# A minibinder against a Shewanella diguanylate cyclase

The surface covered by this 84-residue minibinder consisted of a helical face of a Shewanella diguanylate cyclase, the end of a second helix, and the loops beside them. All structures and binding outcomes described here were computed rather than measured.

Target sequence: MANGKIYRAACTIAITFSLLLSFSLMQAQLKPSSNIDLFDVATEGALLILGLSWLTMVLQARPDGNVTRLLIIGLLGYSLGCYMDLLDEFFINSSLPTWFSWLEKLPTPIGLLTLTLGLWLWREEQKTVNEQLRTREQFFRQHQLVDRVTKIYDCRAIRHQLDMHIKRDKQLGLVMFDIDNFNDINQQQGFKEGDILLTNIAQLLSSQLRSQDLVCRYAGDSFIVLLPNASNTFTQAMAKELKQAINQLNCQASCAEVHYQPQTEQQAIEANKLISRLNNKMKQIKLARPIAKAG

Starting binder sequence: KKPDKEEEIEEELERIRNFVKSFIKLVQQDIREILEEIREAPDSDDSKDFKRAKFRQAARELKDAREEMRDYIDSSLDRIKLIL

Co-folded model of the target and the binder:
Amino acid sequence: MANGKIYRAACTIAITFSLLLSFSLMQAQLKPSSNIDLFDVATEGALLILGLSWLTMVLQARPDGNVTRLLIIGLLGYSLGCYMDLLDEFFINSSLPTWFSWLEKLPTPIGLLTLTLGLWLWREEQKTVNEQLRTREQFFRQHQLVDRVTKIYDCRAIRHQLDMHIKRDKQLGLVMFDIDNFNDINQQQGFKEGDILLTNIAQLLSSQLRSQDLVCRYAGDSFIVLLPNASNTFTQAMAKELKQAINQLNCQASCAEVHYQPQTEQQAIEANKLISRLNNKMKQIKLARPIAKAG
Amino acid sequence: KKPDKEEEIEEELERIRNFVKSFIKLVQQDIREILEEIREAPDSDDSKDFKRAKFRQAARELKDAREEMRDYIDSSLDRIKLIL
Repeated sequence: MANGKIYRAACTIAITFSLLLSFSLMQAQLKPSSNIDLFDVATEGALLILGLSWLTMVLQARPDGNVTRLLIIGLLGYSLGCYMDLLDEFFINSSLPTWFSWLEKLPTPIGLLTLTLGLWLWREEQKTVNEQLRTREQFFRQHQLVDRVTKIYDCRAIRHQLDMHIKRDKQLGLVMFDIDNFNDINQQQGFKEGDILLTNIAQLLSSQLRSQDLVCRYAGDSFIVLLPNASNTFTQAMAKELKQAINQLNCQASCAEVHYQPQTEQQAIEANKLISRLNNKMKQIKLARPIAKAG
Repeated sequence: KKPDKEEEIEEELERIRNFVKSFIKLVQQDIREILEEIREAPDSDDSKDFKRAKFRQAARELKDAREEMRDYIDSSLDRIKLIL
């Protein structure tokens, strides 16, 4: 995936630089080798290599997005300016059209301004992500929103986070897991073994989630997973994967999921309504099972 | 360091592979259903708004799928870095 972006960038650079070199060869005369300052060629070549190295680093470090596009455009502009400066060391300029001089002079400052904007937006992006994660942890610890048995967050944490994400007007997914026959496990193996099972499930779910995702214990034998900014399809895939992981712990769980899309709702919705939809869907799933279905 | 590092990394990679397969299948199924709804809609002025909405829905789903796949893989790679 990163290699494909690098190949596209390399091809674009190669084509553009080849066309500019060809135009210079057709329209201008080469300087005699005695007039070429090798120190200037080395320094300008080093600047070009640095620009291309920075471009490669950005392509490897950044996901696709508007911030990444700004960074790439800025670095391409800087690199183009460096390349034109390097070409200028080999050719006599008086043969070239006046507009070619603009191509030499304008890409570098415009590219650097664009790069500066991209770097500033990258910094703001990182600050927002870090603040969201830190504030969530500090709030949950300060308000003792941690389940005593499983050491993950409890249902009050999920309500708080739901309200925050609904206010941001972004889609999200909710997944509920209910451990089948958990009371039987407590009666047959004791409450200590039931608590160990709950703790193992909580740890398993936590280990398979994205950094922005949240898992909480909703009730005695149920868990809710919040998937911020998740489509319905992603929510379904995560629910399936997490259910399969729970089944590998030698227990069965019922799974319900709800997707919230703000564009579809047309009005603000409360966290309690989404949780109620999730509970109702869980009830429907349990009624539809062949063992539970009487008519 | 730990004798199980290589095994933990292989388990994470296998989990990534399985999730990617499942997620792509679901995305393909959803897109196929949307395209079938567009194909079966009558050619009339009343259905033009329906078809436009369905094309926008498919485009949004593909865009969301790309971003979600990237986020999932990035989170999984971060977990692999912690193992190392």

Residues numbered up to 84 belong to the binder, and all higher numbers to the target. At the start, binder helix 1 laid F19, F23 and L26 across the target helix bearing T233, F234, A237 and M238. Helix 2 reached S231 through E68 and the S207 to R210 stretch through S75 and R79. Each trial was compared with the parent sequence, meaning the best design up to that point.

## The helical face from S231 to E241

Trial 1 combined F23->L, R60->Y and E68->M, and was predicted to impair binding severely. In the parent, F23 had rested on T233, F234 and A237, E68 had hydrogen-bonded to S231, and R60 had made no lasting contact. The variant could not be placed reliably, so its contacts were unknown. Losing the ring or the carboxylate may have mattered, but the substitutions could not be judged separately. None was kept.

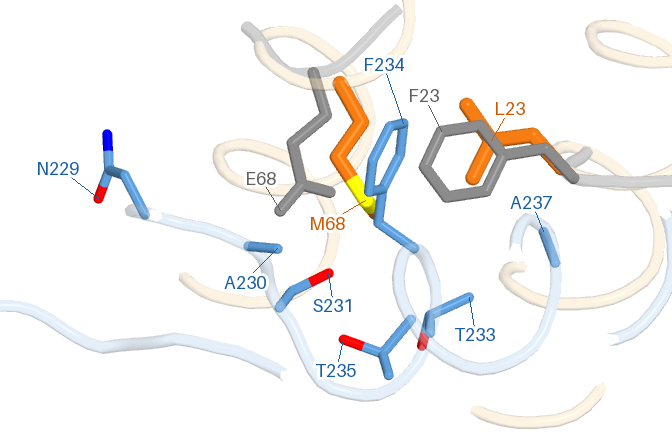
E68->M and F23->L overlaid on the earlier pose near S231, T233 and F234, with old side chains gray, new ones orange and target residues blue. Here and below, any dashes link polar atoms that lie close in one sampled model; the discussion ignores those that don't recur across predictions.

With S22->T and F23->H in trial 2, predicted affinity rose, and both entered the parent sequence. S22 had only grazed K240, whereas T22 packed against A237. H23 preserved the contacts of phenylalanine and added hydrogen bonds to T233 and the F234 backbone. A polar ring plausibly suited this partly polar patch, although the gain belonged to the pair. Y72 also came to rest against E241.

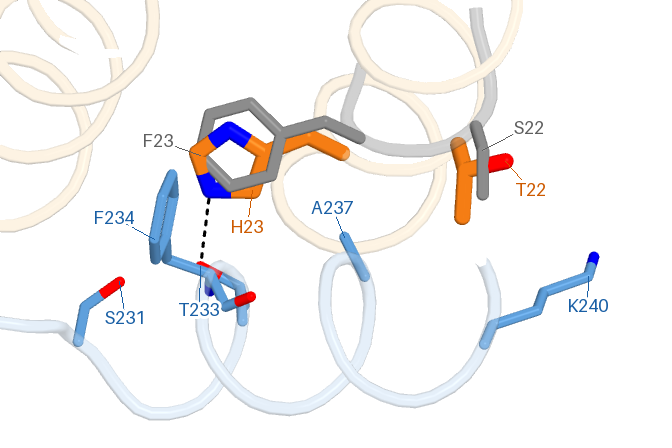
F23->H and S22->T beside T233, F234, A237 and K240.

Trial 3, E61->A, was predicted to be tolerated but brought no gain, and the parent stayed. E61 had hydrogen-bonded to T233 in the starting model, but by now it had no persistent partner, and alanine found none either. Elsewhere, the contacts of S75 with R210 and R79 with L209 lapsed at no evident cost.

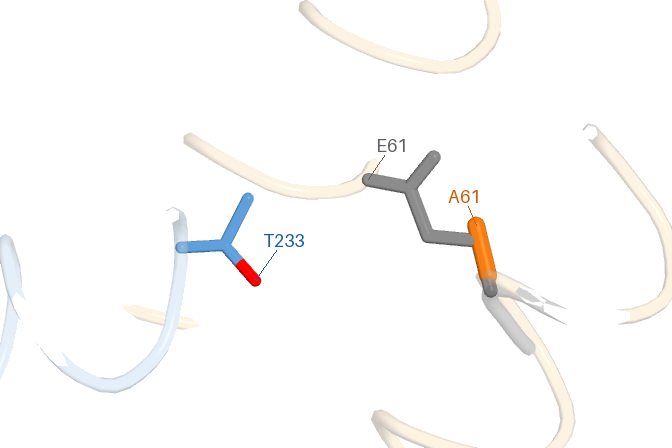
E61->A near T233.

In trial 4, N18->R was predicted to improve binding and was carried forward. Asparagine had made no stable contact, while the longer, positive arginine formed a salt bridge with E241 and lay against Q244. R15 also moved against E241, as F19 and Y72 lost touch with it. Because this was a lone substitution, it gave good grounds to infer that a basic side chain suited this acidic spot.

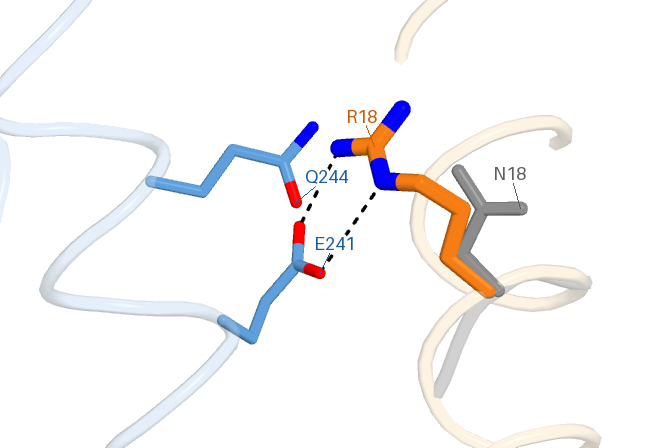
N18->R with E241 and Q244, the old binder overlaid on the new pose.

## The Q208 edge and the nonpolar centre

Trial 5 paired R15->E with R79->N and came out far behind in the prediction, so both were discarded. R15 had packed against Q208 and E241, and R79 had hydrogen-bonded to the backbone of S207 and L209. No trustworthy pose emerged for the variant. Glutamate might have been repelled by E241, and asparagine might have been too short to reach that backbone.

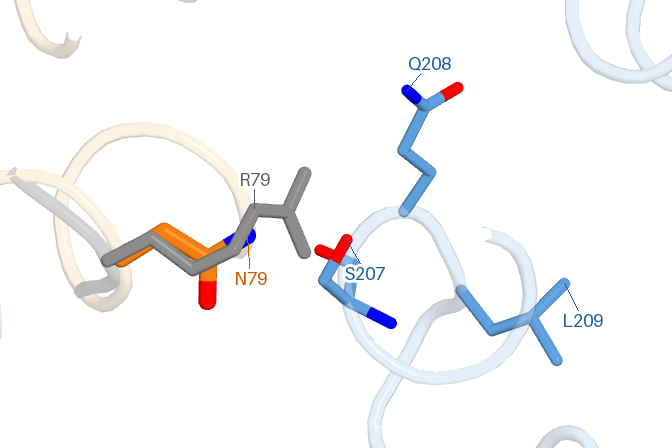
R79->N overlaid on the earlier pose beside S207, Q208 and L209.

L26->F and S75->V, in trial 6, were together predicted to destabilize the complex and were not adopted. F26 touched T233, Q236 and A237 just as leucine had, and V75 lay against R210 as serine had. The contacts therefore did not explain the decline.

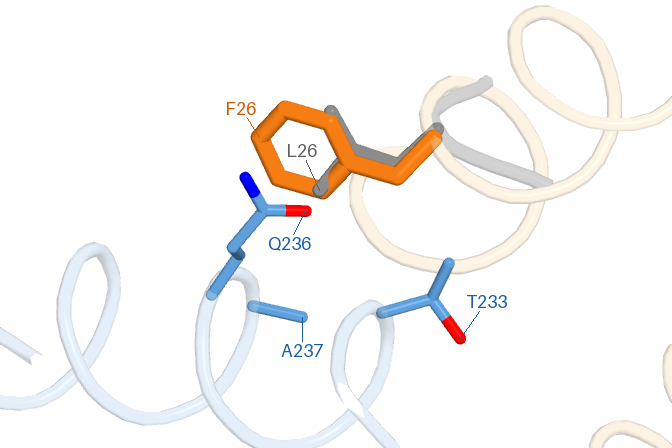
L26->F against T233, Q236 and A237, the old binder overlaid on the new pose.

Trial 7 brought together F19->M, L26->F and E68->D, a set predicted to be advantageous that became the new parent sequence. Flexible M19 retained the packing on F234, A237 and M238 and extended it to E241, while F26 now reached K240. The shorter D68 preserved the hydrogen bonds to S231 and the contact with F234. T22 gained packing on K240 and E241 and a hydrogen bond to E241, although R15 left E241 and R18 left Q244.

Broader coverage of the target helix may have accounted for the gain. Since L26->F had now appeared on both sides of the comparison, its own contribution remained unclear.

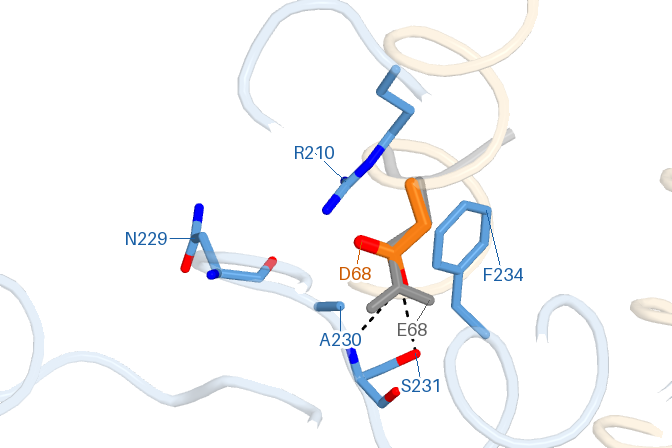
E68->D beside S231 and F234, the old binder overlaid on the new pose.

Predicted affinity fell sharply with M19->Q and Y72->F in trial 8, and the parent was retained. Q19 still touched A237 and M238 but lost F234 and E241. F72 kept the packing of tyrosine on R210, F234 and M238, while D71 lost its hydrogen bond to Q212. A polar amide in a nonpolar patch that had accepted phenylalanine and methionine seemed the likelier cause, though loss of the tyrosine hydroxyl could have contributed.

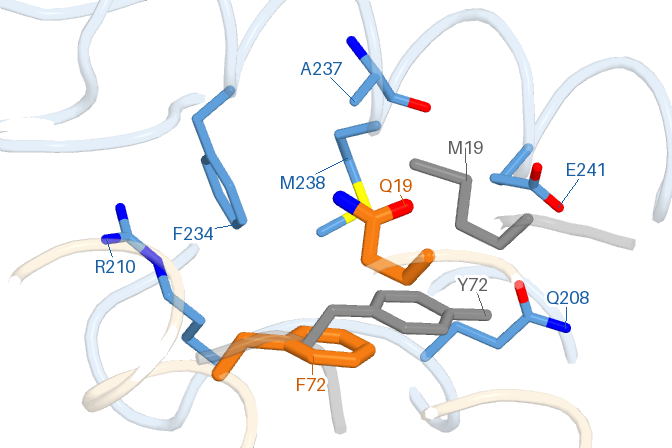
M19->Q and Y72->F around R210, F234, A237 and M238.

## The polar loops and the middle of helix 1

Trial 9 made the substitution D71->Q, which left predicted binding essentially unchanged and was not kept. Aspartate had formed a salt bridge with R210 and a hydrogen bond to Q212, and glutamine hydrogen-bonded to both. A neutral polar group apparently served as well as a charge here.

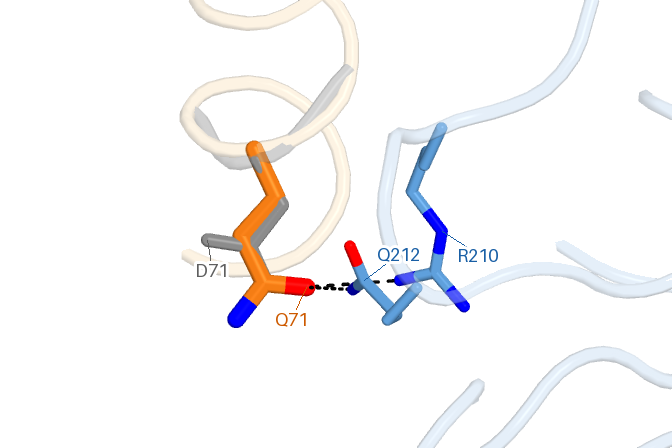
D71->Q facing R210 and Q212.

The substitutions of trial 10, R18->N and D68->H, were predicted to be damaging and were dropped. N18 gave up the salt bridge and hardly reached E241, so a cost was consistent with trial 4. H68 packed on A230, S231 and F234 and kept the hydrogen bond to the S231 backbone, but lost the one to its side chain. Its share of the decline was not isolated.

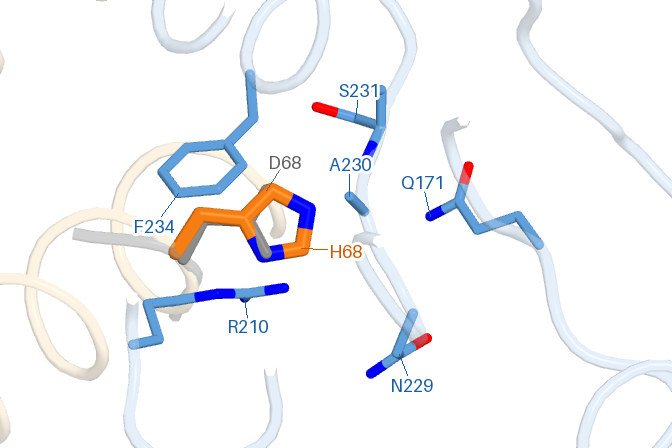
D68->H near A230, S231 and F234, the old binder overlaid on the new pose.

In trial 11, T22->Q with H23->S came out behind in the prediction, leaving the parent in place. Q22 still packed on A237 and K240, but lost E241 and hydrogen-bonded to K240 instead. S23 merely brushed A237, giving up the packing and hydrogen bonds of histidine at T233 and F234, and F26 slipped off K240. Serine was probably too small to fill the space of the ring.

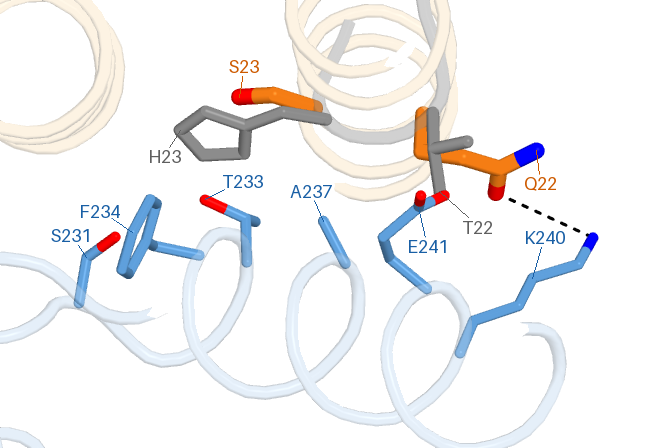
T22->Q and H23->S near T233, F234, A237, K240 and E241.

Trial 12, T22->P, was predicted to destabilize the complex greatly and was rejected. Proline lost E241 and made only glancing contact with A237 and K240. Further along helix 1, H23 lost its hydrogen bond to the F234 backbone, F26 left K240, and D30 left T233. New hydrogen bonds from R15 and S75 to the S207 backbone and S211 did not compensate. Proline lacks the amide hydrogen that a helix relies on, so local distortion was a plausible reason for these spreading losses.

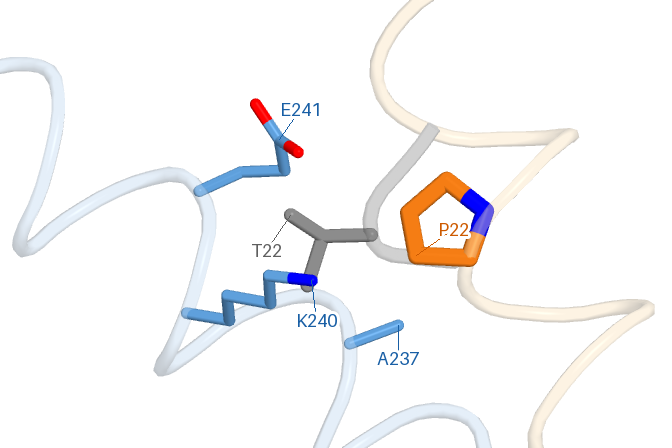
T22->P beside A237, K240 and E241.

## The periphery and the R210 loop

Q28->M, in trial 13, was predicted to be neutral, and glutamine remained. Neither side chain held a contact with the target, so the added hydrophobic surface presumably had nothing to pack against.

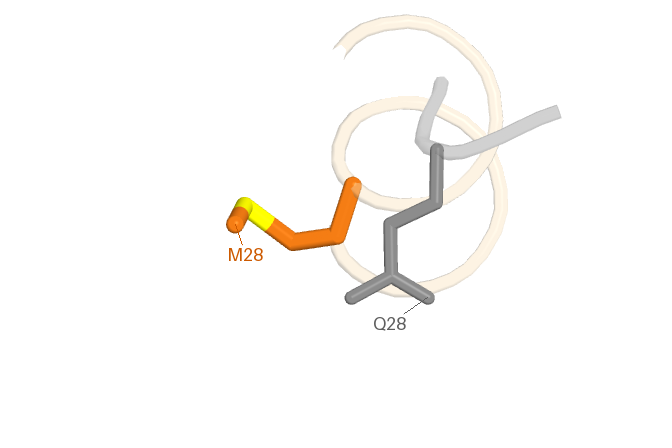
Q28->M, with no target residue close enough to be drawn.

Trial 14 joined K63->T to D71->S and came out level with the parent in the prediction, so neither was adopted. Position 63 had no regular partner before or after. S71 replaced the salt bridge to R210 with a hydrogen bond and lost Q212, again suggesting that the charge was dispensable.

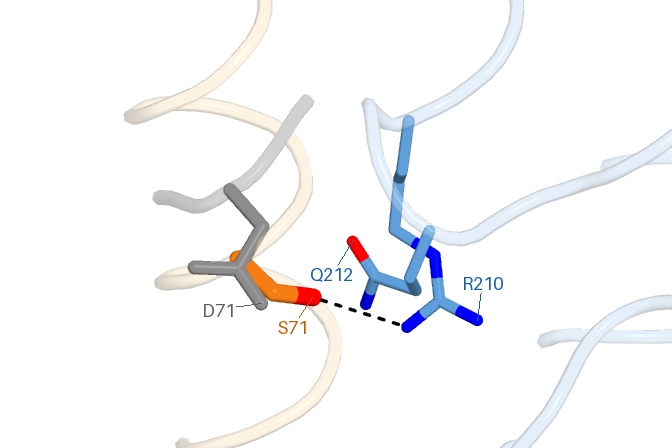
D71->S near R210 and Q212.

For S75->T in trial 15, predicted affinity held steady, and serine stayed. Both residues packed on R210 and hydrogen-bonded to the S211 backbone. Threonine resembles valine in shape, so its acceptance hinted that the missing hydroxyl had mattered in trial 6, although valine was never tried alone.

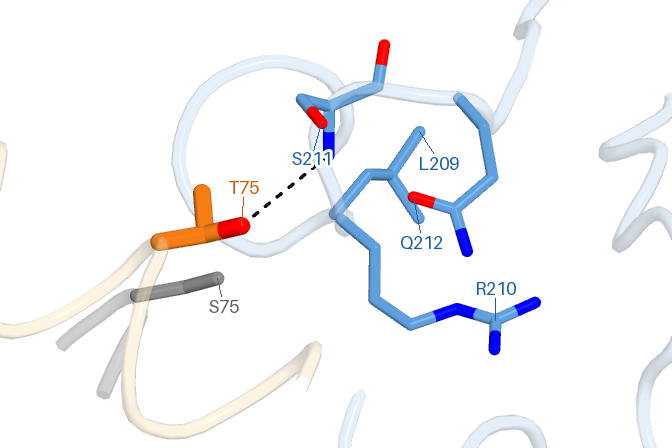
S75->T beside R210 and S211.

## The interface as a whole

The best design was that of trial 7, carrying N18->R, F19->M, S22->T, F23->H, L26->F and E68->D. It was predicted to bind far better than the starting design, with a confidently modelled interface.

Final binder sequence: KKPDKEEEIEEELERIRRMVKTHIKFVQQDIREILEEIREAPDSDDSKDFKRAKFRQAARELKDAREDMRDYIDSSLDRIKLIL

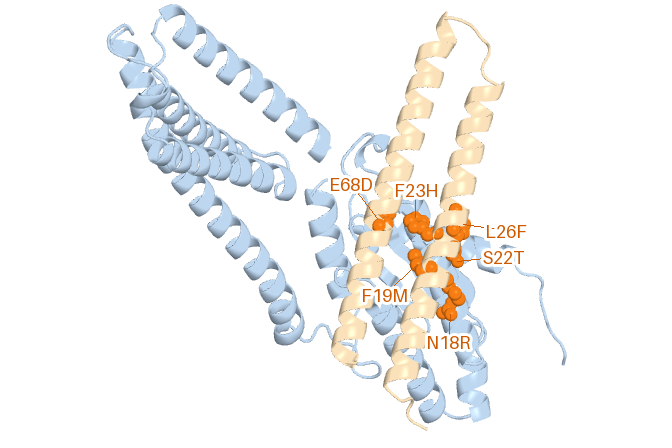
The whole final complex, with the target pale blue, the binder pale orange and side chains that differ from the start as orange spheres.

The predictions favored a binder that covered the target's F234, A237 and M238 with nonpolar side chains and met the surrounding polar groups with complementary ones. On helix 1, this meant arginine at 18 for E241, a hydrophobic residue such as methionine at 19, threonine at 22, a ring able to hydrogen-bond at 23, and a large nonpolar residue at 26. On helix 2, it meant a carboxylate at 68 for S231, tyrosine at 72, and a small hydroxyl-bearing residue at 75. Arginines at 15 and 79 held the Q208 edge. Several of these preferences rested on substitutions made together.

Position 71 accepted different polar side chains, and positions 28, 61 and 63 tolerated the changes tried. The predictions argued most directly against proline at 22 and giving up the arginine at 18. With less certainty, they disfavored a polar residue at 19, a small one at 23, loss of the carboxylate at 68, and replacement of both edge arginines.